Scientist: What is the target, and where does the antibody sit on it?

Colleague: It is a NifU C-terminal domain-containing protein from Gemella, associated with iron-sulfur cluster assembly. The modelled site is helical, mixing lysines and acidic residues with hydrophobic side chains. All structures and outcomes here come from comparing computed interfaces, not from measurement.

Scientist: The target sequence is: MNKEYYETVDKIKFELEKIRPKLIKDGGNIEFINFKNGILKIRFLGECAHCELSHITLKYAIEKTIVEKIPEVNKVIEVKMSVV

The starting antibody Fv, numbered sequentially along each chain, is: VH: EVQLLESGGGLVQPGGSLRLSCAASGFTFSSYDMSWVRQAPGKGLEWVSSISSSGGTTYYADSVKGRFTISRDNSKNTLYLQMNSLRAEDTAVYYCARESRFRFGFDYYLDVWGQGTTVTVSS VL: QAVLTQPASLSASPGASASLTCTLRSGIDVGRYDIYWYQQKPGSPPQYLLRYYSDSVKQQGSGVPSRFSGSKDASANAGILLISGLQSEDEADYYCMIEDGTKFVFGGGTKLTVL

Backbone model:
Amino acid sequence: MNKEYYETVDKIKFELEKIRPKLIKDGGNIEFINFKNGILKIRFLGECAHCELSHITLKYAIEKTIVEKIPEVNKVIEVKMSVV
Amino acid sequence: EVQLLESGGGLVQPGGSLRLSCAASGFTFSSYDMSWVRQAPGKGLEWVSSISSSGGTTYYADSVKGRFTISRDNSKNTLYLQMNSLRAEDTAVYYCARESRFRFGFDYYLDVWGQGTTVTVSS
Amino acid sequence: QAVLTQPASLSASPGASASLTCTLRSGIDVGRYDIYWYQQKPGSPPQYLLRYYSDSVKQQGSGVPSRFSGSKDASANAGILLISGLQSEDEADYYCMIEDGTKFVFGGGTKLTVL
């Protein structure tokens, strides 16, 4: 892993921390899974009772924010629940 | 027309209490996070407190933590600020403000403001 | 040490340009934040103008003239509000703001005089 990779992951985590409170207040949360080959993998947590967006719409809103602010990220993928 | 109207300001002695109200109209109040922002005479803007659309999550500036309580009643379209243990430095115009949810984004700004209500804390 | 620092006042002539700066505290990188700008005229509440993160990530407030624009000066660690073609009605107080998802932080404001 090189310096550019760790700097990119730091930027990703910074943006996710700014988004997290907005999800928490709607009963949800977000988890960083990994970043590899321009692809960011995330997981949505919790059940959002007051969420105005579906998971698909929410993923695209996060992707738009991340890709615009962090050009090294090409795509964001939602990962299903972890194996038990 | 989207409107916010504050009330409940007045003159109060140090150590006293006051409750501000903000009546909302022209939009679905229960869908928006709300804030209080104050401005001391001749001074700049200072964020005071925010509350989530459901009322379940609240945030406070350090200067008011433990003394002020933000709340809302979505059935009455009303935002509240309970101010206790008031100090001279709490003297300000208090604005009610709506936090915007820009379409499909995480924009977090104050798009609609009331006209303000004046709180004066003086002996 | 203030989180956001703005000059207290600025004067410029009608038709000229004004460049209003908003400097972030050392240790807070302007490159990481959206910079929001508000205008306040005497006796009135503030009004949202625009936000700027980068040339590709920015947003103009509803009804805000295009002569208002945002930028950043990374070497000064500052956000900038540019007002071109100054008009007398642009005389106002201008506030910058940042947010971290939980709280808002305003600058001290700049009084712009158009003379």

We call the best design so far the template. Heavy-chain Phe106, in CDR-H3, lies against target Ile19, Leu58, Ala61 and Ile62. What does p.Phe106His do?

Colleague: Predicted affinity falls. The histidine rests on target Thr65 instead. New contacts form elsewhere, including salt bridges to target Lys22 and Glu52, but they apparently cannot replace a nonpolar ring on that hydrophobic patch.

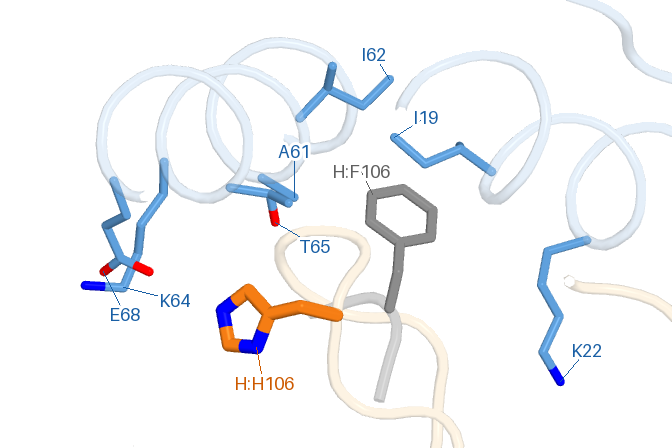
Heavy-chain p.Phe106His, with the old side chain gray, the new one orange, and target residues including Ile19, Ile62 and Thr65 blue. Throughout, dashed lines are the polar contacts of just the one model drawn; the discussion ignores those that don't recur across predictions.

Scientist: Heavy-chain Phe104 grazes target Ala61, and light-chain Tyr53 leans on target Lys69. What about heavy-chain p.Phe104Asn/light-chain p.Tyr53Gln?

Colleague: Predicted binding is greatly reduced, and the antibody cannot be placed reliably. Losing aromatic surface may be responsible, but neither change can be singled out.

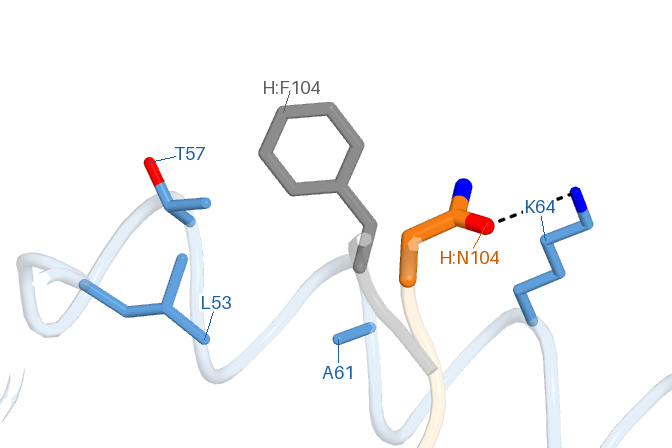
Heavy-chain p.Phe104Asn with target Leu53, Thr57, Ala61 and Lys64.

Scientist: Back at the hydrophobic patch, how does heavy-chain p.Phe106Arg fare?

Colleague: Predicted affinity falls sharply. No dependable pose emerges, plausibly because a charged group is costly to bury among aliphatic side chains.

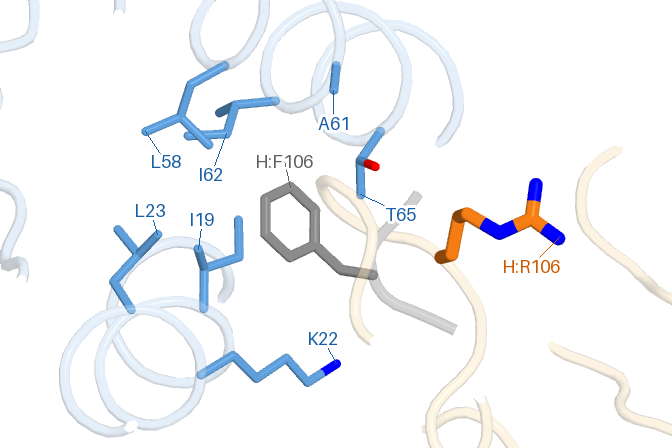
Heavy-chain p.Phe106Arg with target residues including Ile19, Leu23, Leu58 and Ile62.

Scientist: Light-chain Arg32 forms a salt bridge with target Asp10, lies on target Phe14 and hydrogen-bonds through its backbone to target Lys18. Light-chain Val57 touches target Glu68. What follows from p.Arg32Lys/p.Val57Ile?

Colleague: There is a large fall in predicted affinity, with no trustworthy pose to inspect. Lysine keeps the charge but lacks arginine's flat guanidinium group, while isoleucine adds bulk. Either could matter.

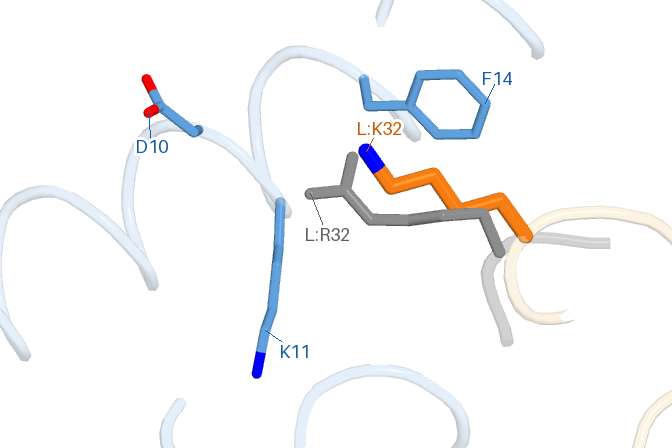
Light-chain p.Arg32Lys with target Asp10, Lys11 and Phe14.

Scientist: And heavy-chain p.Phe106Asp, replacing the ring on the hydrophobic patch with an acid?

Colleague: Predicted binding is about unchanged, so the template stays. The pose shifts: the aspartate hydrogen-bonds to target Thr65, and heavy-chain Arg103 engages target Lys64, Thr65 and Glu68. This polar arrangement may compensate for leaving the patch.

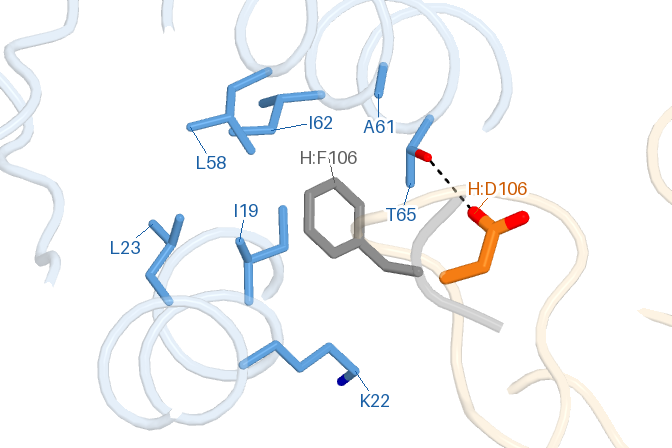
Heavy-chain p.Phe106Asp with target residues including Ile19, Ile62 and Thr65.

Scientist: Light-chain Tyr53 contacts target Lys69, while light-chain Gly101 skims target Lys18 and Pro21. What does p.Tyr53Phe/p.Gly101Ser give?

Colleague: Predicted affinity holds roughly level, and neither change is kept. Phenylalanine still meets target Lys69, now joined by light-chain Val57, and the serine finds no lasting partner. The tyrosine hydroxyl seems dispensable.

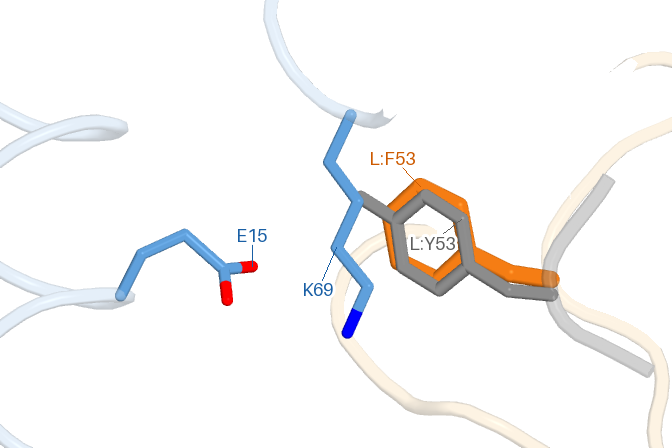
Light-chain p.Tyr53Phe with target Glu15 and Lys69.

Scientist: Heavy-chain Asp33, in CDR-H1, makes a salt bridge with target Lys25. What happens with p.Asp33Tyr?

Colleague: Predicted binding is reduced. The tyrosine only brushes target Lys22 and Asp26. Heavy-chain Thr57 gains a hydrogen bond to the backbone of target Lys25, but the lost charge pair probably matters more.

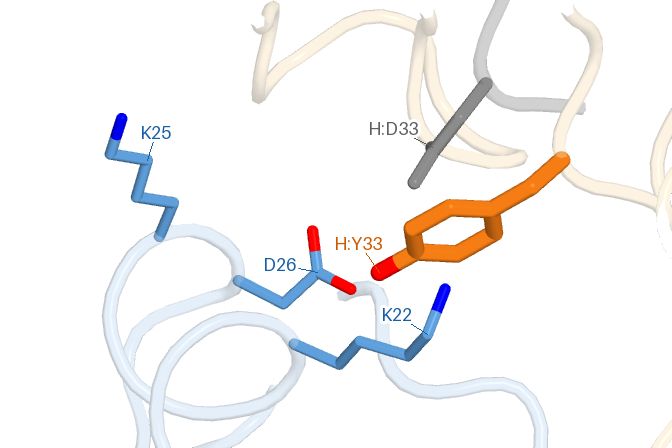
Heavy-chain p.Asp33Tyr with target Lys22, Lys25 and Asp26.

Scientist: Heavy-chain Arg101 has no consistent target contact, and heavy-chain Tyr108 rests on target Lys22. How about p.Arg101Tyr/p.Tyr108Ile?

Colleague: This candidate leaves predicted binding essentially unchanged and is set aside. The new tyrosine is also unengaged, while isoleucine maintains the packing, suggesting that this contact needs no ring.

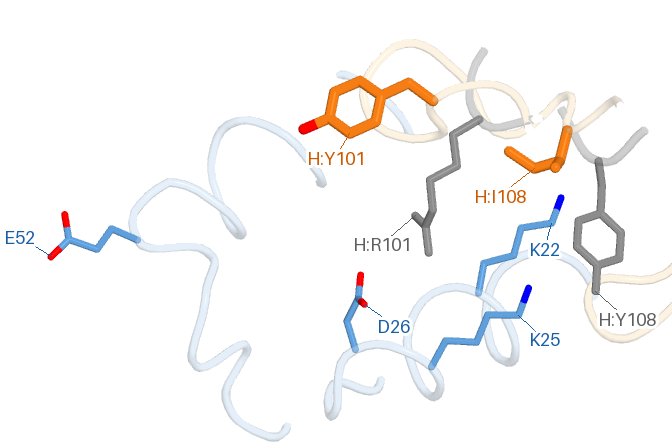
Heavy-chain p.Arg101Tyr/p.Tyr108Ile with target Lys22, Lys25, Asp26 and Glu52.

Scientist: Heavy-chain p.Asp33Glu/p.Ser54Asn lengthens the acid paired with target Lys25 and replaces a CDR-H2 serine lacking a regular partner. What is the result?

Colleague: Predicted affinity is much the same, so the template stands. Glutamate keeps the salt bridge and packs against that lysine, which the asparagine just reaches. Retaining the charge seems to count for more than the added contact.

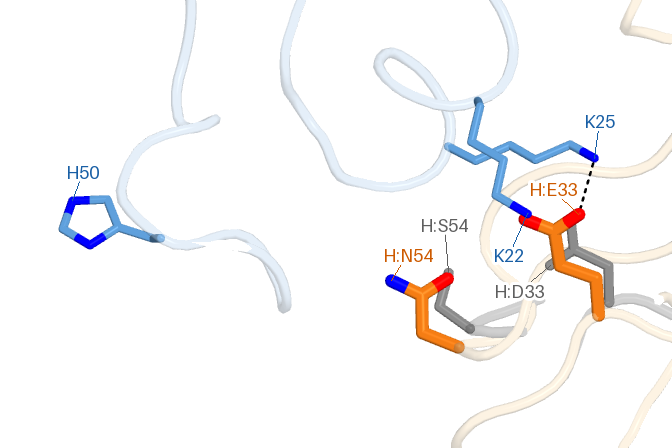
Heavy-chain p.Asp33Glu/p.Ser54Asn with target Lys22, Lys25 and His50.

Scientist: What about heavy-chain p.Tyr108Leu alone, replacing the ring against target Lys22?

Colleague: Predicted affinity rises, and this candidate becomes the template. Leucine still contacts that lysine, which gains a hydrogen bond from the backbone of heavy-chain Phe106. Heavy-chain Arg101 also forms a salt bridge with target Glu52. Leucine's shape may let CDR-H3 settle better. Smaller size alone may not suffice, since isoleucine brought no gain, although that candidate also removed the arginine.

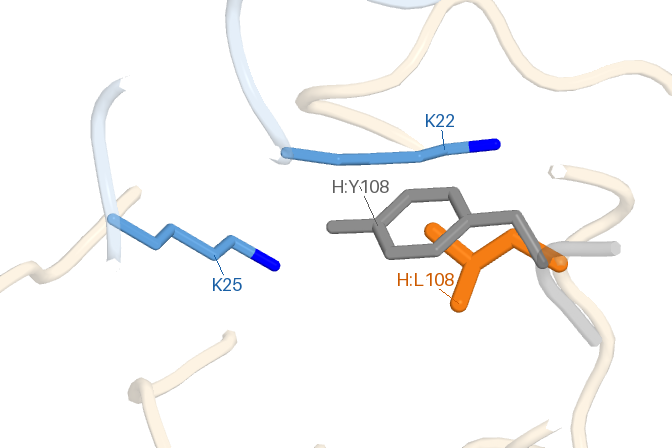
Heavy-chain p.Tyr108Leu with target Lys22 and Lys25.

Scientist: Heavy-chain Thr57, in CDR-H2, touches target Lys25, and light-chain Val57, in CDR-L2, touches target Glu68. How does heavy-chain p.Thr57Trp/light-chain p.Val57Ser compare?

Colleague: Predicted binding is improved, and both changes enter the template. Tryptophan spans target Ile24 and Lys25. The serine stays against target Glu68, whose backbone now hydrogen-bonds with light-chain Ser56. Broader packing, the new bond or both could explain the gain.

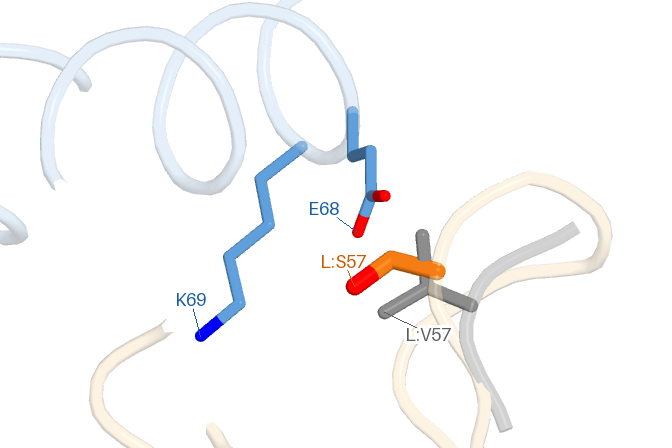
Light-chain p.Val57Ser with target Glu68 and Lys69.

Scientist: Heavy-chain Ser31, in CDR-H1, makes no persistent target contact. What does p.Ser31Leu do?

Colleague: Predicted affinity hardly moves, and serine stays. Leucine finds no partner either, so its extra hydrophobic surface presumably goes unused.

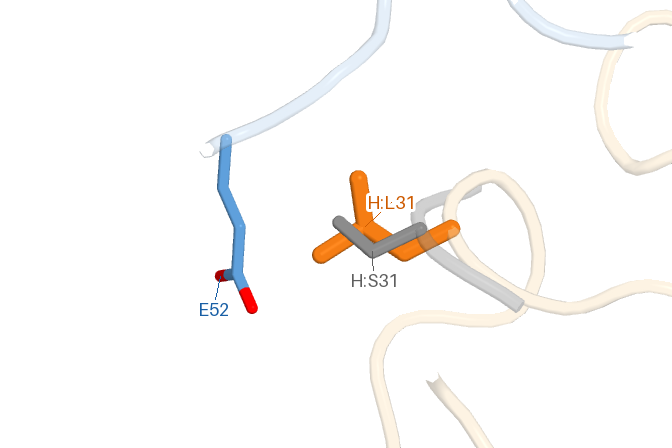
Heavy-chain p.Ser31Leu with target Glu52.

Scientist: What if amides replace the acid paired with target Lys25 and the ring on target Lys69, in heavy-chain p.Asp33Asn/light-chain p.Tyr53Asn?

Colleague: Predicted affinity falls. Light-chain Asn53 still meets target Lys69, but heavy-chain Asn33 scarcely reaches target Lys25, which gains a hydrogen bond from the light-chain Gly101 backbone. The missing salt bridge is a likely cause, though losing the ring may contribute.

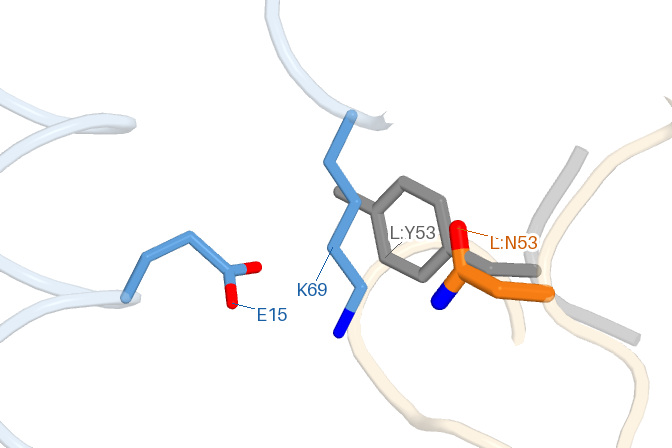
Light-chain p.Tyr53Asn with target Glu15 and Lys69.

Scientist: In this template, light-chain Glu99 of CDR-L3 forms a salt bridge with target Lys22. And p.Glu99Asp?

Colleague: It reduces predicted binding. Aspartate holds no stable target contact, probably because it is a methylene too short to deliver the same charge.

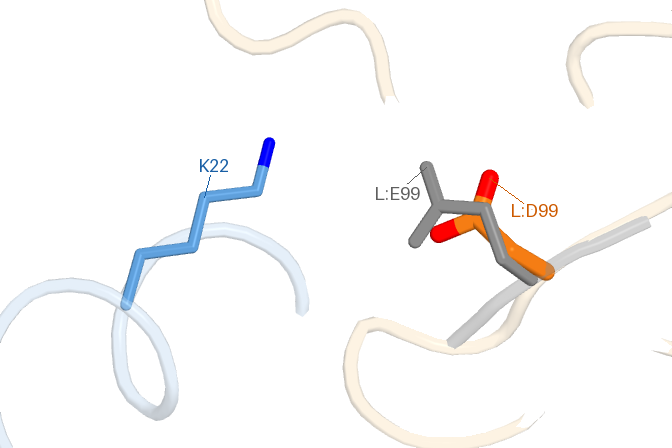
Light-chain p.Glu99Asp with target Lys22.

Scientist: Light-chain Arg32 now lies along target Lys11 and Phe14, with its backbone bonded to target Lys18. What comes of p.Arg32Asn?

Colleague: The candidate's predicted affinity falls. Asparagine retains the contacts with target Phe14 and Lys18 but loses target Lys11, suggesting that arginine's reach is useful.

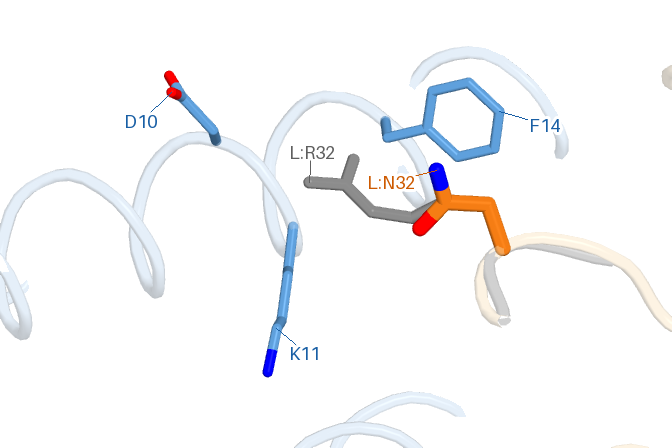
Light-chain p.Arg32Asn with target Asp10, Lys11 and Phe14.

Scientist: In CDR-L1, light-chain Gly31 has no regular partner, and light-chain Tyr33 sits against target Phe14. What about p.Gly31Arg/p.Tyr33Trp?

Colleague: Predicted affinity rises, and the template takes both changes. Tryptophan covers target Lys18 as well as Phe14, while the arginine makes no sustained contact. The larger ring is the likelier explanation, but no candidate isolates it.

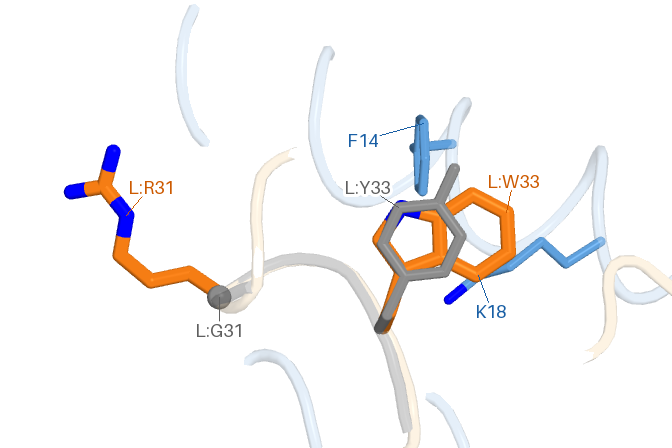
Light-chain p.Gly31Arg/p.Tyr33Trp with target Phe14 and Lys18.

Scientist: Heavy-chain Asp33 still pairs with target Lys25, and light-chain Asp100 lightly touches target Lys18 and Pro21. How does heavy-chain p.Asp33Tyr/light-chain p.Asp100Pro fare?

Colleague: Predicted binding is strongly reduced. Tyrosine merely grazes target Lys25 and Glu52, and proline has no steady partner. Heavy-chain Ser52, Trp57 and Phe106 lose their packing with target Lys25, Ile24 and Leu23, respectively. Proline may distort CDR-L3, compounding the loss of the salt bridge.

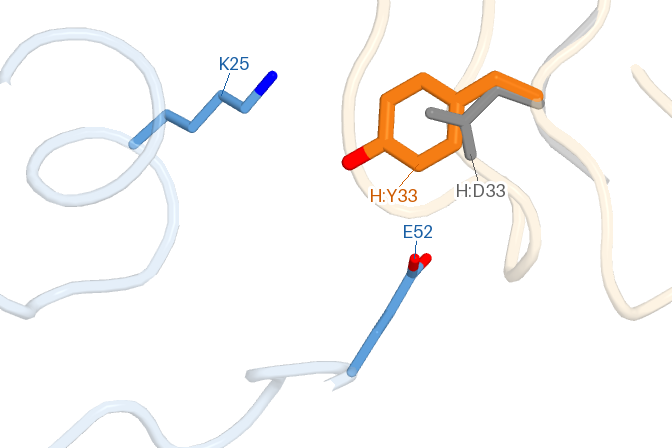
Heavy-chain p.Asp33Tyr with target Lys25 and Glu52, the old binder laid onto the new pose.

Scientist: And light-chain p.Asp100Gln alone, at that glancing contact with target Lys18 and Pro21?

Colleague: Predicted affinity falls. Glutamine makes no lasting contact, and heavy-chain Ser52 loses its packing on target Lys25. The contacts explain this only partly, but aspartate may support the loop's shape or complement nearby lysines.

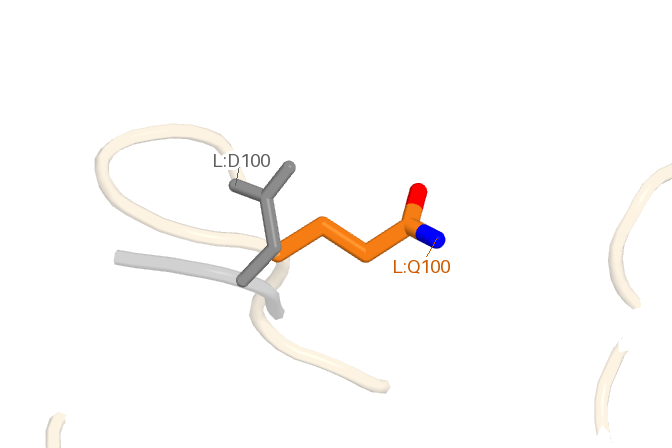
Light-chain p.Asp100Gln, with no target residue close enough to be drawn.

Scientist: Which design is best overall?

Colleague: It carries heavy-chain p.Thr57Trp/p.Tyr108Leu and light-chain p.Gly31Arg/p.Tyr33Trp/p.Val57Ser. Its predicted binding is greatly improved over the start, and its interface is confidently modelled.

Its sequence is: VH: EVQLLESGGGLVQPGGSLRLSCAASGFTFSSYDMSWVRQAPGKGLEWVSSISSSGGWTYYADSVKGRFTISRDNSKNTLYLQMNSLRAEDTAVYYCARESRFRFGFDLYLDVWGQGTTVTVSS VL: QAVLTQPASLSASPGASASLTCTLRSGIDVRRWDIYWYQQKPGSPPQYLLRYYSDSSKQQGSGVPSRFSGSKDASANAGILLISGLQSEDEADYYCMIEDGTKFVFGGGTKLTVL

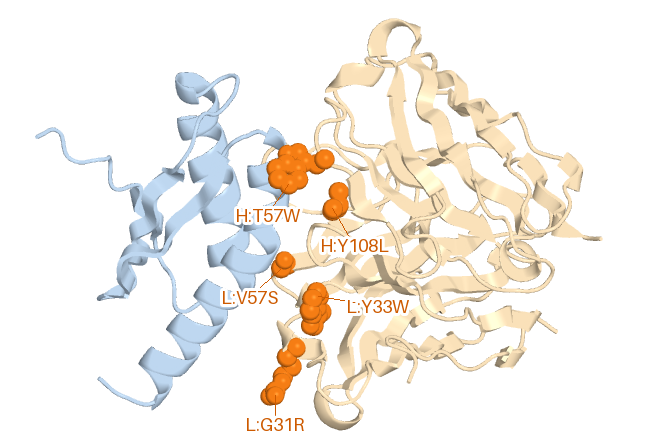
The whole final complex, with the target pale blue, the binder pale orange and side chains that differ from the start as orange spheres.

Scientist: So what does this target want from a binder?

Colleague: The predictions favor a hydrophobic anchor, heavy-chain Phe106, on the patch around target Ile19, Leu58 and Ile62. They also favor acids that reach the lysines: heavy-chain Asp33, or a glutamate there, for target Lys25, and light-chain Glu99 for target Lys22. Light-chain Asp34 pairs with target Lys69 too, though no candidate tests it.

Around these, the favored packing comes from heavy-chain Leu108 on target Lys22 and light-chain Arg32 along target Lys11 and Phe14. Broad rings appear to suit heavy-chain position 57, over target Ile24 and Lys25, and light-chain position 33, over target Phe14 and Lys18. A small serine fits at light-chain position 57, though it and both tryptophans are supported only by paired changes.

The predictions argue against histidine or arginine at the anchor, removing the charge of heavy-chain Asp33, shortening light-chain Glu99 or Arg32, and treating light-chain Asp100 as expendable because its contact is light.